Scientist: The target is an archaeal NFACT RNA-binding domain-containing protein.

Target sequence: MKIDLSTRKTMNENAARYYEESKTQRAKADGVRKAIADTQRRLSELEEKIERRKAELLVQQQRPVKLRREKKWHEKFHHFTTSDGFLVVAGGDAKQNETLVAHHLEPADLFMHAEIHGAPATIIKDGQNAPERSLLEAAQFSASYSSAWKNELAAVDVYAVKPDQVSKTSHGEFVPKGGFMISGERQWFKHTKLGLRLGIGEEGVPFAEPESKNSSPTILLQPGGTKEKGELAKELAKK

Starting minibinder: SLAKRIAALEAIMPDKNSPYYKLFYDIVKSIFGGGGGSSHDDDDDKEDKEEIEELVESIMEKLLEQFKKEAASS

Here is the predicted structure of the unmutated complex.
Amino acid sequence: MKIDLSTRKTMNENAARYYEESKTQRAKADGVRKAIADTQRRLSELEEKIERRKAELLVQQQRPVKLRREKKWHEKFHHFTTSDGFLVVAGGDAKQNETLVAHHLEPADLFMHAEIHGAPATIIKDGQNAPERSLLEAAQFSASYSSAWKNELAAVDVYAVKPDQVSKTSHGEFVPKGGFMISGERQWFKHTKLGLRLGIGEEGVPFAEPESKNSSPTILLQPGGTKEKGELAKELAKK
Amino acid sequence: SLAKRIAALEAIMPDKNSPYYKLFYDIVKSIFGGGGGSSHDDDDDKEDKEEIEELVESIMEKLLEQFKKEAASS
Repeated sequence: MKIDLSTRKTMNENAARYYEESKTQRAKADGVRKAIADTQRRLSELEEKIERRKAELLVQQQRPVKLRREKKWHEKFHHFTTSDGFLVVAGGDAKQNETLVAHHLEPADLFMHAEIHGAPATIIKDGQNAPERSLLEAAQFSASYSSAWKNELAAVDVYAVKPDQVSKTSHGEFVPKGGFMISGERQWFKHTKLGLRLGIGEEGVPFAEPESKNSSPTILLQPGGTKEKGELAKELAKK
Repeated sequence: SLAKRIAALEAIMPDKNSPYYKLFYDIVKSIFGGGGGSSHDDDDDKEDKEEIEELVESIMEKLLEQFKKEAASS
């Protein structure tokens, strides 16, 4: 009795071959399923980014309506409203200082200036009726836009005068562009500290206000923690 | 209203041509760029502009963090 071992061996070899082919096909299918899952995940991430961008664009479209309001004359200058409701305006350069003194300094106002070279002309509208709190806020605003930051000064003296004490000319003297002459007695705000709070208001408009107004939420900028622009940016980003 | 301020910052931050980005830039430039005096304006340096922009963007990121924390706490 002789059994054909060749046929029996061939059956086992065929079964093993089908088993290995099945394993190879499952491995290919698993790879394809993983690629599909990864693609679907990336599509979902992209769809989320697209929806976020659409929401951002809708917000941007709503913003042009606010920008189309009639501009007030003081919007091009540094400005804030005191805790008591008084408008304070300061020049950002010599041309703006000249414009403020020539066109926006009225009889009921106060004029303020830090006692340092490179300080803004500052006007408190109706400032002769302002309470001391508003005058202190305005003084800090004026000091904070002065060159005291670059000179590493944490405080500077500020004075206030009435409009009729401010002039562009004096007998036999030349006044530099953006400069002015002060006559008579000055009201002093000695050792006025520098400090500005930067924020976004309820209407989405950026603002800067004196530290003493205590607006929130804001980022406070003060001398003593102030560094070169690049170093300060790195410090804020690390937190 | 806090949501409006968050949306405002998120819209301002990527757009350097926005009027509101320029307002932030002008404020920061006035503080670190020489004060509100009789400075000469011909010495603007491309490197100085980039430093001011970095500071502006860091300030906006910090404000956004504060607004989001307050919105989450309410």

All structures and binding outcomes here are computed predictions, not experimental measurements.

What happens when the binder takes K4H, P19V, F24Q and S58G?

Colleague: That candidate scores far below the starting design and cannot be placed reliably on the target. Binder F24 rested against target L198, I200 and P206, a nonpolar patch that glutamine probably suits poorly. Glycine at 58 removes the serine hydrogen bond to target A233's backbone and may loosen helix 3. K4 and P19 made little contact, but no mutation can be blamed individually.

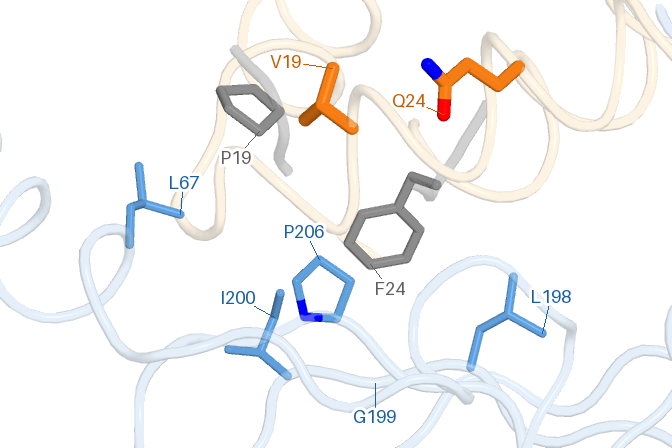
F24Q and P19V are overlaid on the earlier pose near target L198, I200 and P206, with old side chains gray, new ones orange and target residues blue. Dashes in these pictures mark polar contacts in a single prediction; the text follows the consensus of the predictions, so the two can differ.

Scientist: How about E51Y and I59L in helix 3?

Colleague: The pair is predicted to be harmless but brings no gain, so the starting design stays. Tyrosine gives up E51's salt bridge to target K229, and leucine only grazes target L198, I219 and L221, where isoleucine nestled. These contacts apparently have some slack.

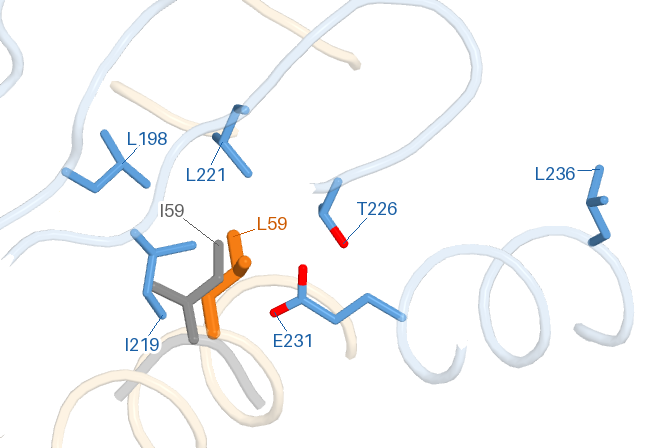
I59L is shown beside target L198, I219 and L221.

Scientist: What do R5Q, G36P, D48F and Q66K do together?

Colleague: They are expected to enhance affinity, and all four carry forward in the best design so far. In the binder's loop, G36's backbone hydrogen bond to target Y145 gives way to a proline lying against target D93, G118, A119 and P120. Its ring may also stiffen this glycine-rich stretch. Binder K66 hydrogen bonds to target T218's backbone and leans on I219, both of which glutamine merely brushed.

Binder Q5 keeps arginine's contacts with target I200, G201 and E202, while F48 trades a salt bridge to target K229 for a faint touch. P36 and K66 are plausible contributors, though neither is isolated.

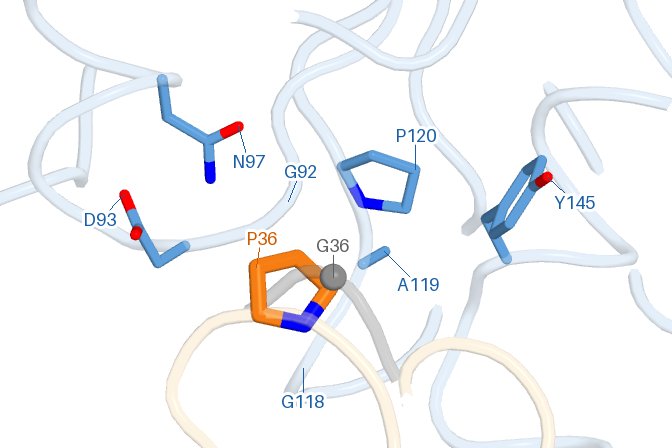
G36P appears with target D93, G118, A119, P120 and Y145.

Scientist: And F24Y with F32L?

Colleague: Binding is predicted to weaken sharply, with no dependable bound arrangement. Binder F24 covered target L198, I200 and P206, and F32 met target W149 and L232. Tyrosine may push a hydroxyl into nonpolar surroundings, while leucine offers less surface than a ring. Either could be responsible.

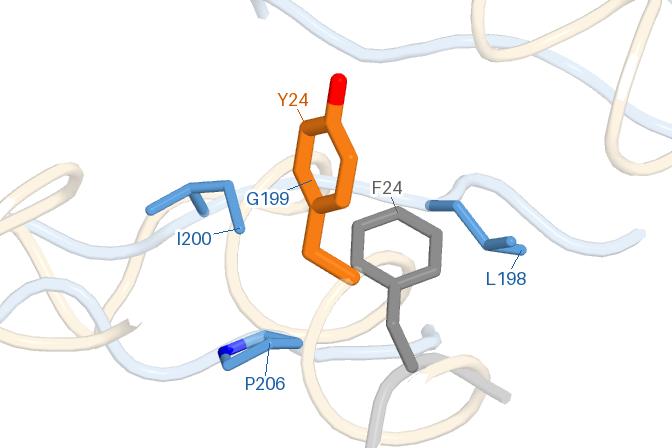
F24Y is laid onto the earlier pose near target L198, I200 and P206.

Scientist: Suppose the mutations are Y20F and P36I?

Colleague: That scores below the best design so far, and the contacts don't explain why. Binder F20 keeps target V205 and P206 and adds V65 and G204. Binder I36 still meets target D93, G118 and P120, and gains a backbone hydrogen bond to G118. Losing proline's rigidity or tyrosine's hydroxyl might outweigh those additions.

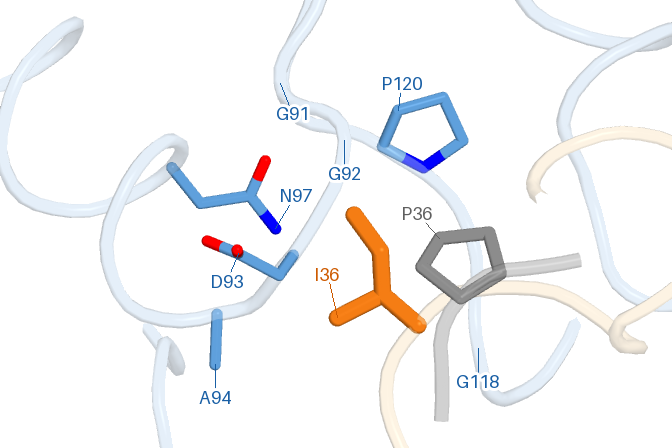
P36I is drawn among target G92, D93, A94, G118 and P120.

Scientist: What about V28N, S30W, K66H and F67W?

Colleague: These are predicted to be very harmful, leaving the binder's placement uncertain. Binder S30 hydrogen bonded to target H78 beside Y145, where tryptophan may not fit. In helix 3, histidine may not reproduce K66's bond to target T218, and tryptophan could crowd F67's site at target I200 and P217. Asparagine also adds polarity near target L198. Their effects cannot be separated.

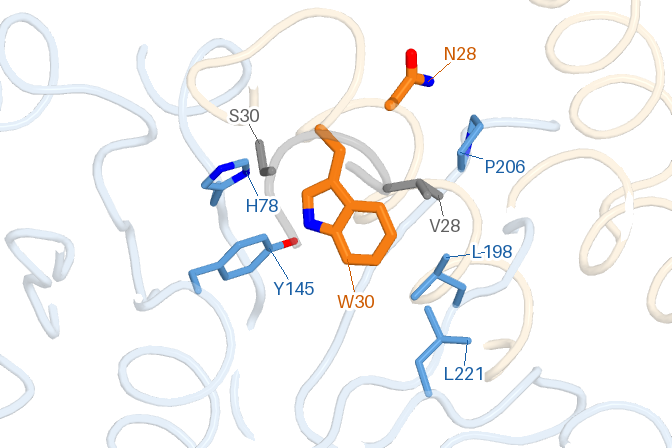
S30W and V28N are superimposed on the earlier pose near target H78, Y145 and L198.

Scientist: How does a candidate with Q5M, A7D, G34Y and F67L fare?

Colleague: It scores far lower, and no credible complex emerges. Binder Q5 lay along target I200, G201 and E202, and F67 rested on target I200 and P217. A7 and G34 were peripheral, but adding charge to helix 1 or bulk to the loop could disturb the binder's shape. The cause remains unclear.

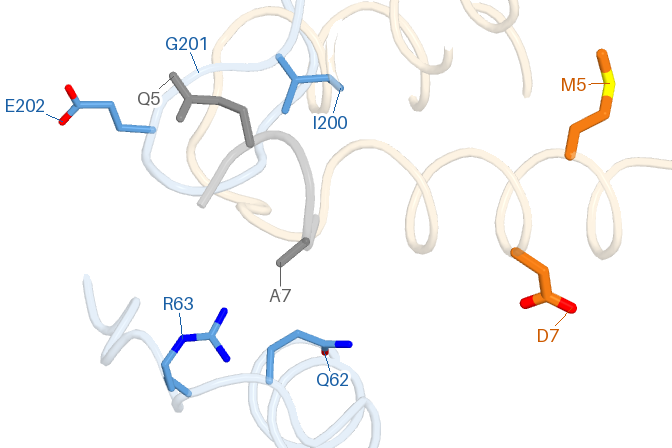
Q5M and A7D are placed on the earlier pose near target Q62, I200, G201 and E202.

Scientist: What comes of I31V and K62E?

Colleague: Predicted affinity hardly moves, so neither is kept. The shorter valine retains target W149 and exchanges L196 for Y145, staying in nonpolar company. Glutamate at binder position 62 loses target A237 but still meets I219, suggesting that positive charge is dispensable there.

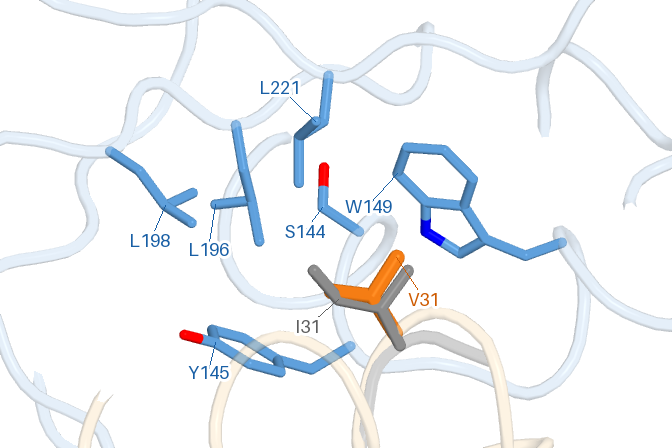
I31V sits beside target Y145, W149 and L196.

Scientist: And L2Y, Q5R, K46P and S58E?

Colleague: They score level with the best design so far and are set aside. Binder Y2 meets target P217 as leucine did, and R5 follows the same target I200 to E202 stretch as glutamine. Binder positions 46 and 58 make no lasting contact before or after, so the interface changes little.

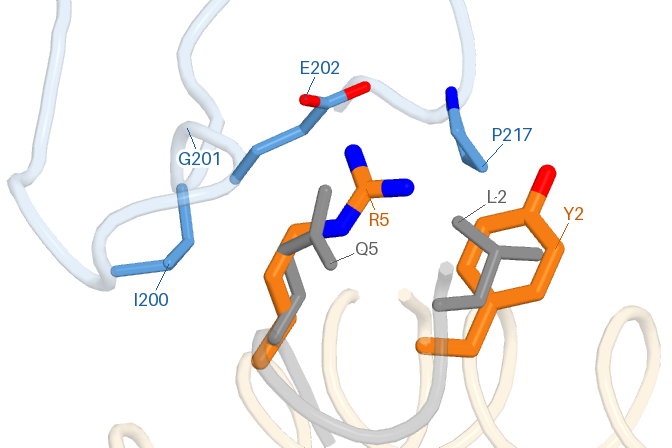
Q5R and L2Y are shown with target I200, G201, E202 and P217.

Scientist: What is the effect of G37S with E51D?

Colleague: They are predicted to be neutral and don't carry forward. Serine loses the binder loop's faint touch on target A94. Aspartate sits against target K229, which glutamate only skimmed, but that closer contact brings no evident benefit.

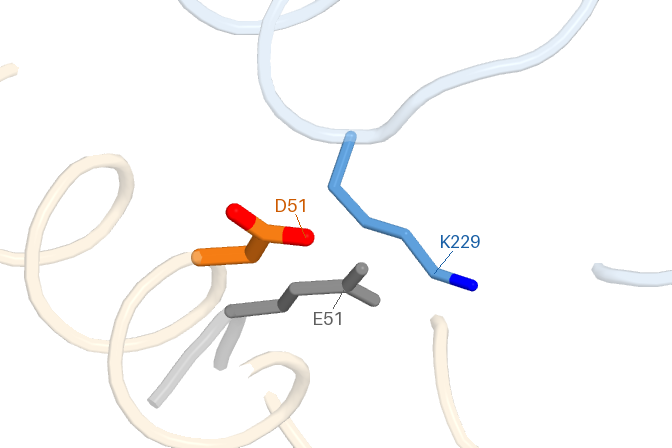
E51D is pictured with target K229.

Scientist: What if I27V and L63V shorten two side chains?

Colleague: That is expected to reduce affinity. Binder V27 keeps target L198 but swaps A208 for Y145, and V63 swaps target T218 for I200. The whole binder shifts, gaining contacts elsewhere while its Q5 loses its close fit against target I200 and G201. The longer side chains may be needed to seat the helices on the target's strands.

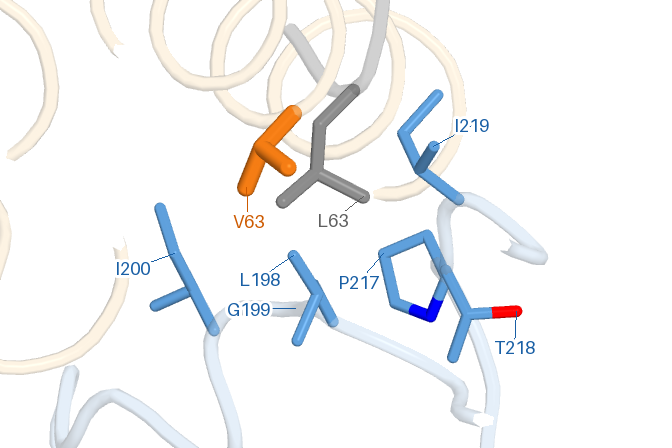
L63V appears near target G199, I200, T218 and I219.

Scientist: How about E51I and I59V?

Colleague: Expected binding is essentially unchanged, and the best design so far stands. Binder I51 makes no lasting contact, again suggesting that an acid opposite target K229 is optional. Binder V59 loses target L221 but retains L198 and I219, which seems sufficient.

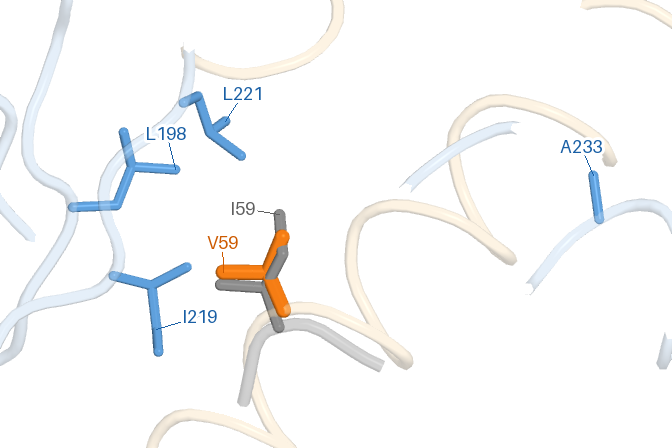
I59V is drawn with target L198, I219 and L221.

Scientist: And I59V paired with F67I?

Colleague: This pair is predicted to be harmless, without an advantage worth keeping. Here binder V59 reaches target L198, I219 and L221, while I67 holds target P217 but loses I200. A ring at 67 is evidently optional, so the earlier failures that included F67W and F67L may stem from other mutations.

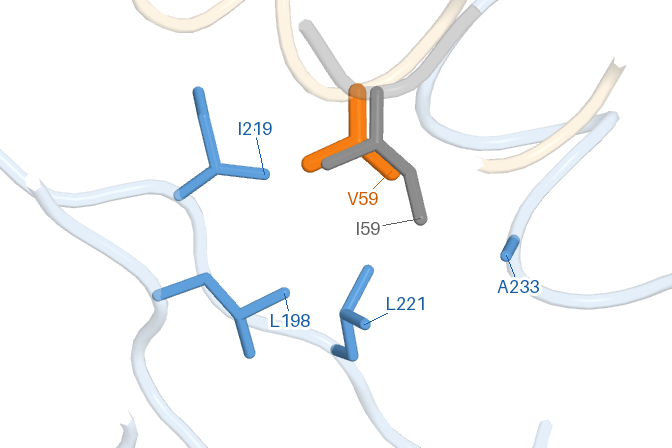
I59V is shown against target L198, I219, L221 and A233.

Scientist: What follows from I12A and L55S?

Colleague: They are predicted to weaken binding. Binder I12 only brushed target I200 and G204, and L55 brushed target A233. Alanine has no stable contact, and serine just grazes target L232. The binder shifts, its I31 losing target L196, although new hydrogen bonds form elsewhere. The original nonpolar side chains may support the binder's own core.

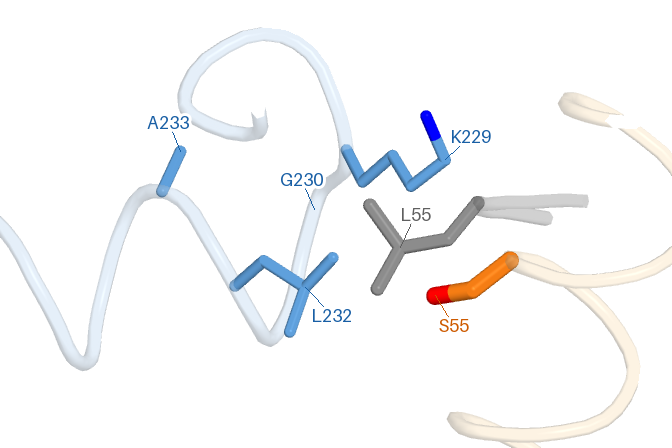
L55S is seen near target K229, L232 and A233.

Scientist: What about L2Y with S58T?

Colleague: That candidate scores above the best design so far and replaces it. Serine had no lasting contact, whereas binder T58 fits against A233, L236 and A237 on a target helix, plausibly helped by its extra methyl group. Nearby, binder E51 and I52 settle against target K229, and E54 against A233, although binder F24 loses target I200. Binder Y2 simply keeps target P217. Since L2Y also appeared in a neutral candidate, threonine is the likelier contributor, but it never appears alone.

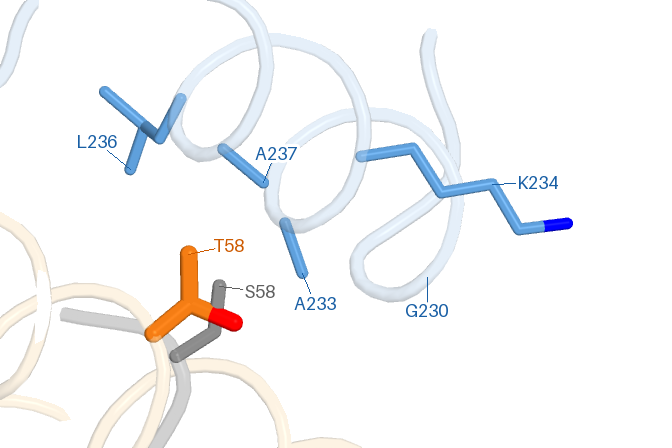
S58T is displayed with target A233, L236 and A237.

Scientist: And A7S, L9F, I31R and G34A?

Colleague: They are expected to reduce affinity greatly, with no trustworthy pose. Binder I31 lay against target W149 and L196, a site that accepted valine but probably resists a charged arginine. Phenylalanine could crowd binder L9's place at target I200. A7 and G34 had only glancing contacts, and the culprit isn't isolated.

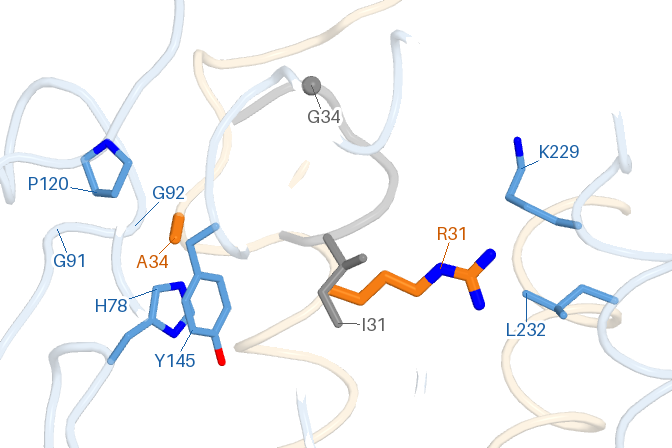
I31R and G34A are overlaid on the earlier pose near target H78, P120, Y145 and L232.

Scientist: Which design is best overall?

Colleague: The one carrying L2Y, R5Q, G36P, D48F, S58T and Q66K. It scores far above the start, with a confidently predicted interface.

Final sequence: SYAKQIAALEAIMPDKNSPYYKLFYDIVKSIFGGGPGSSHDDDDDKEFKEEIEELVETIMEKLLEKFKKEAASS

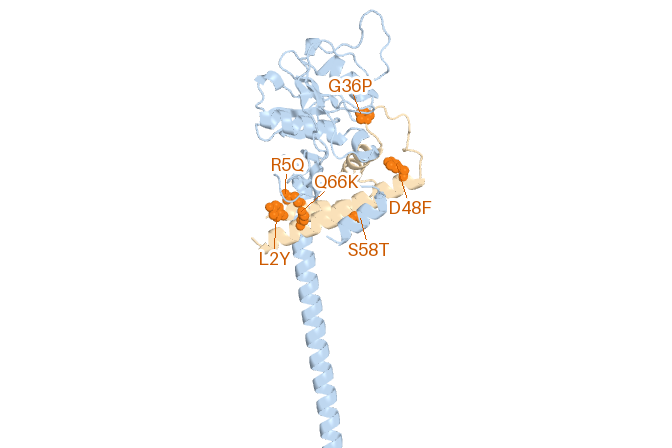
The final complex shows the target in pale blue, the binder in pale orange and the changed side chains as orange spheres.

Scientist: So what does this target want from a binder?

Colleague: The predictions favor nonpolar coverage of the target's strands around L198, I200, P206 and I219, supplied by binder L9, L23, F24, I27, I59 and L63. Binder I31 and F32 extend that coverage to target W149. Around this center, they favor binder P36 against target G118 to P120, T58 against the helix bearing target A233, a small S30 bonding to target H78, and K66 reaching target T218's backbone.

Binder positions 31, 59 and 67 tolerate some aliphatic substitutions, and the charges at 51 and 62 seem optional. The predictions argue against shortening I27 and L63 together, or I12 and L55 together. With less certainty, because the mutations came in groups, they disfavor added polarity at 24, charge at 31, bulk at 30, and replacing Y20 and P36 together, even when that adds contacts.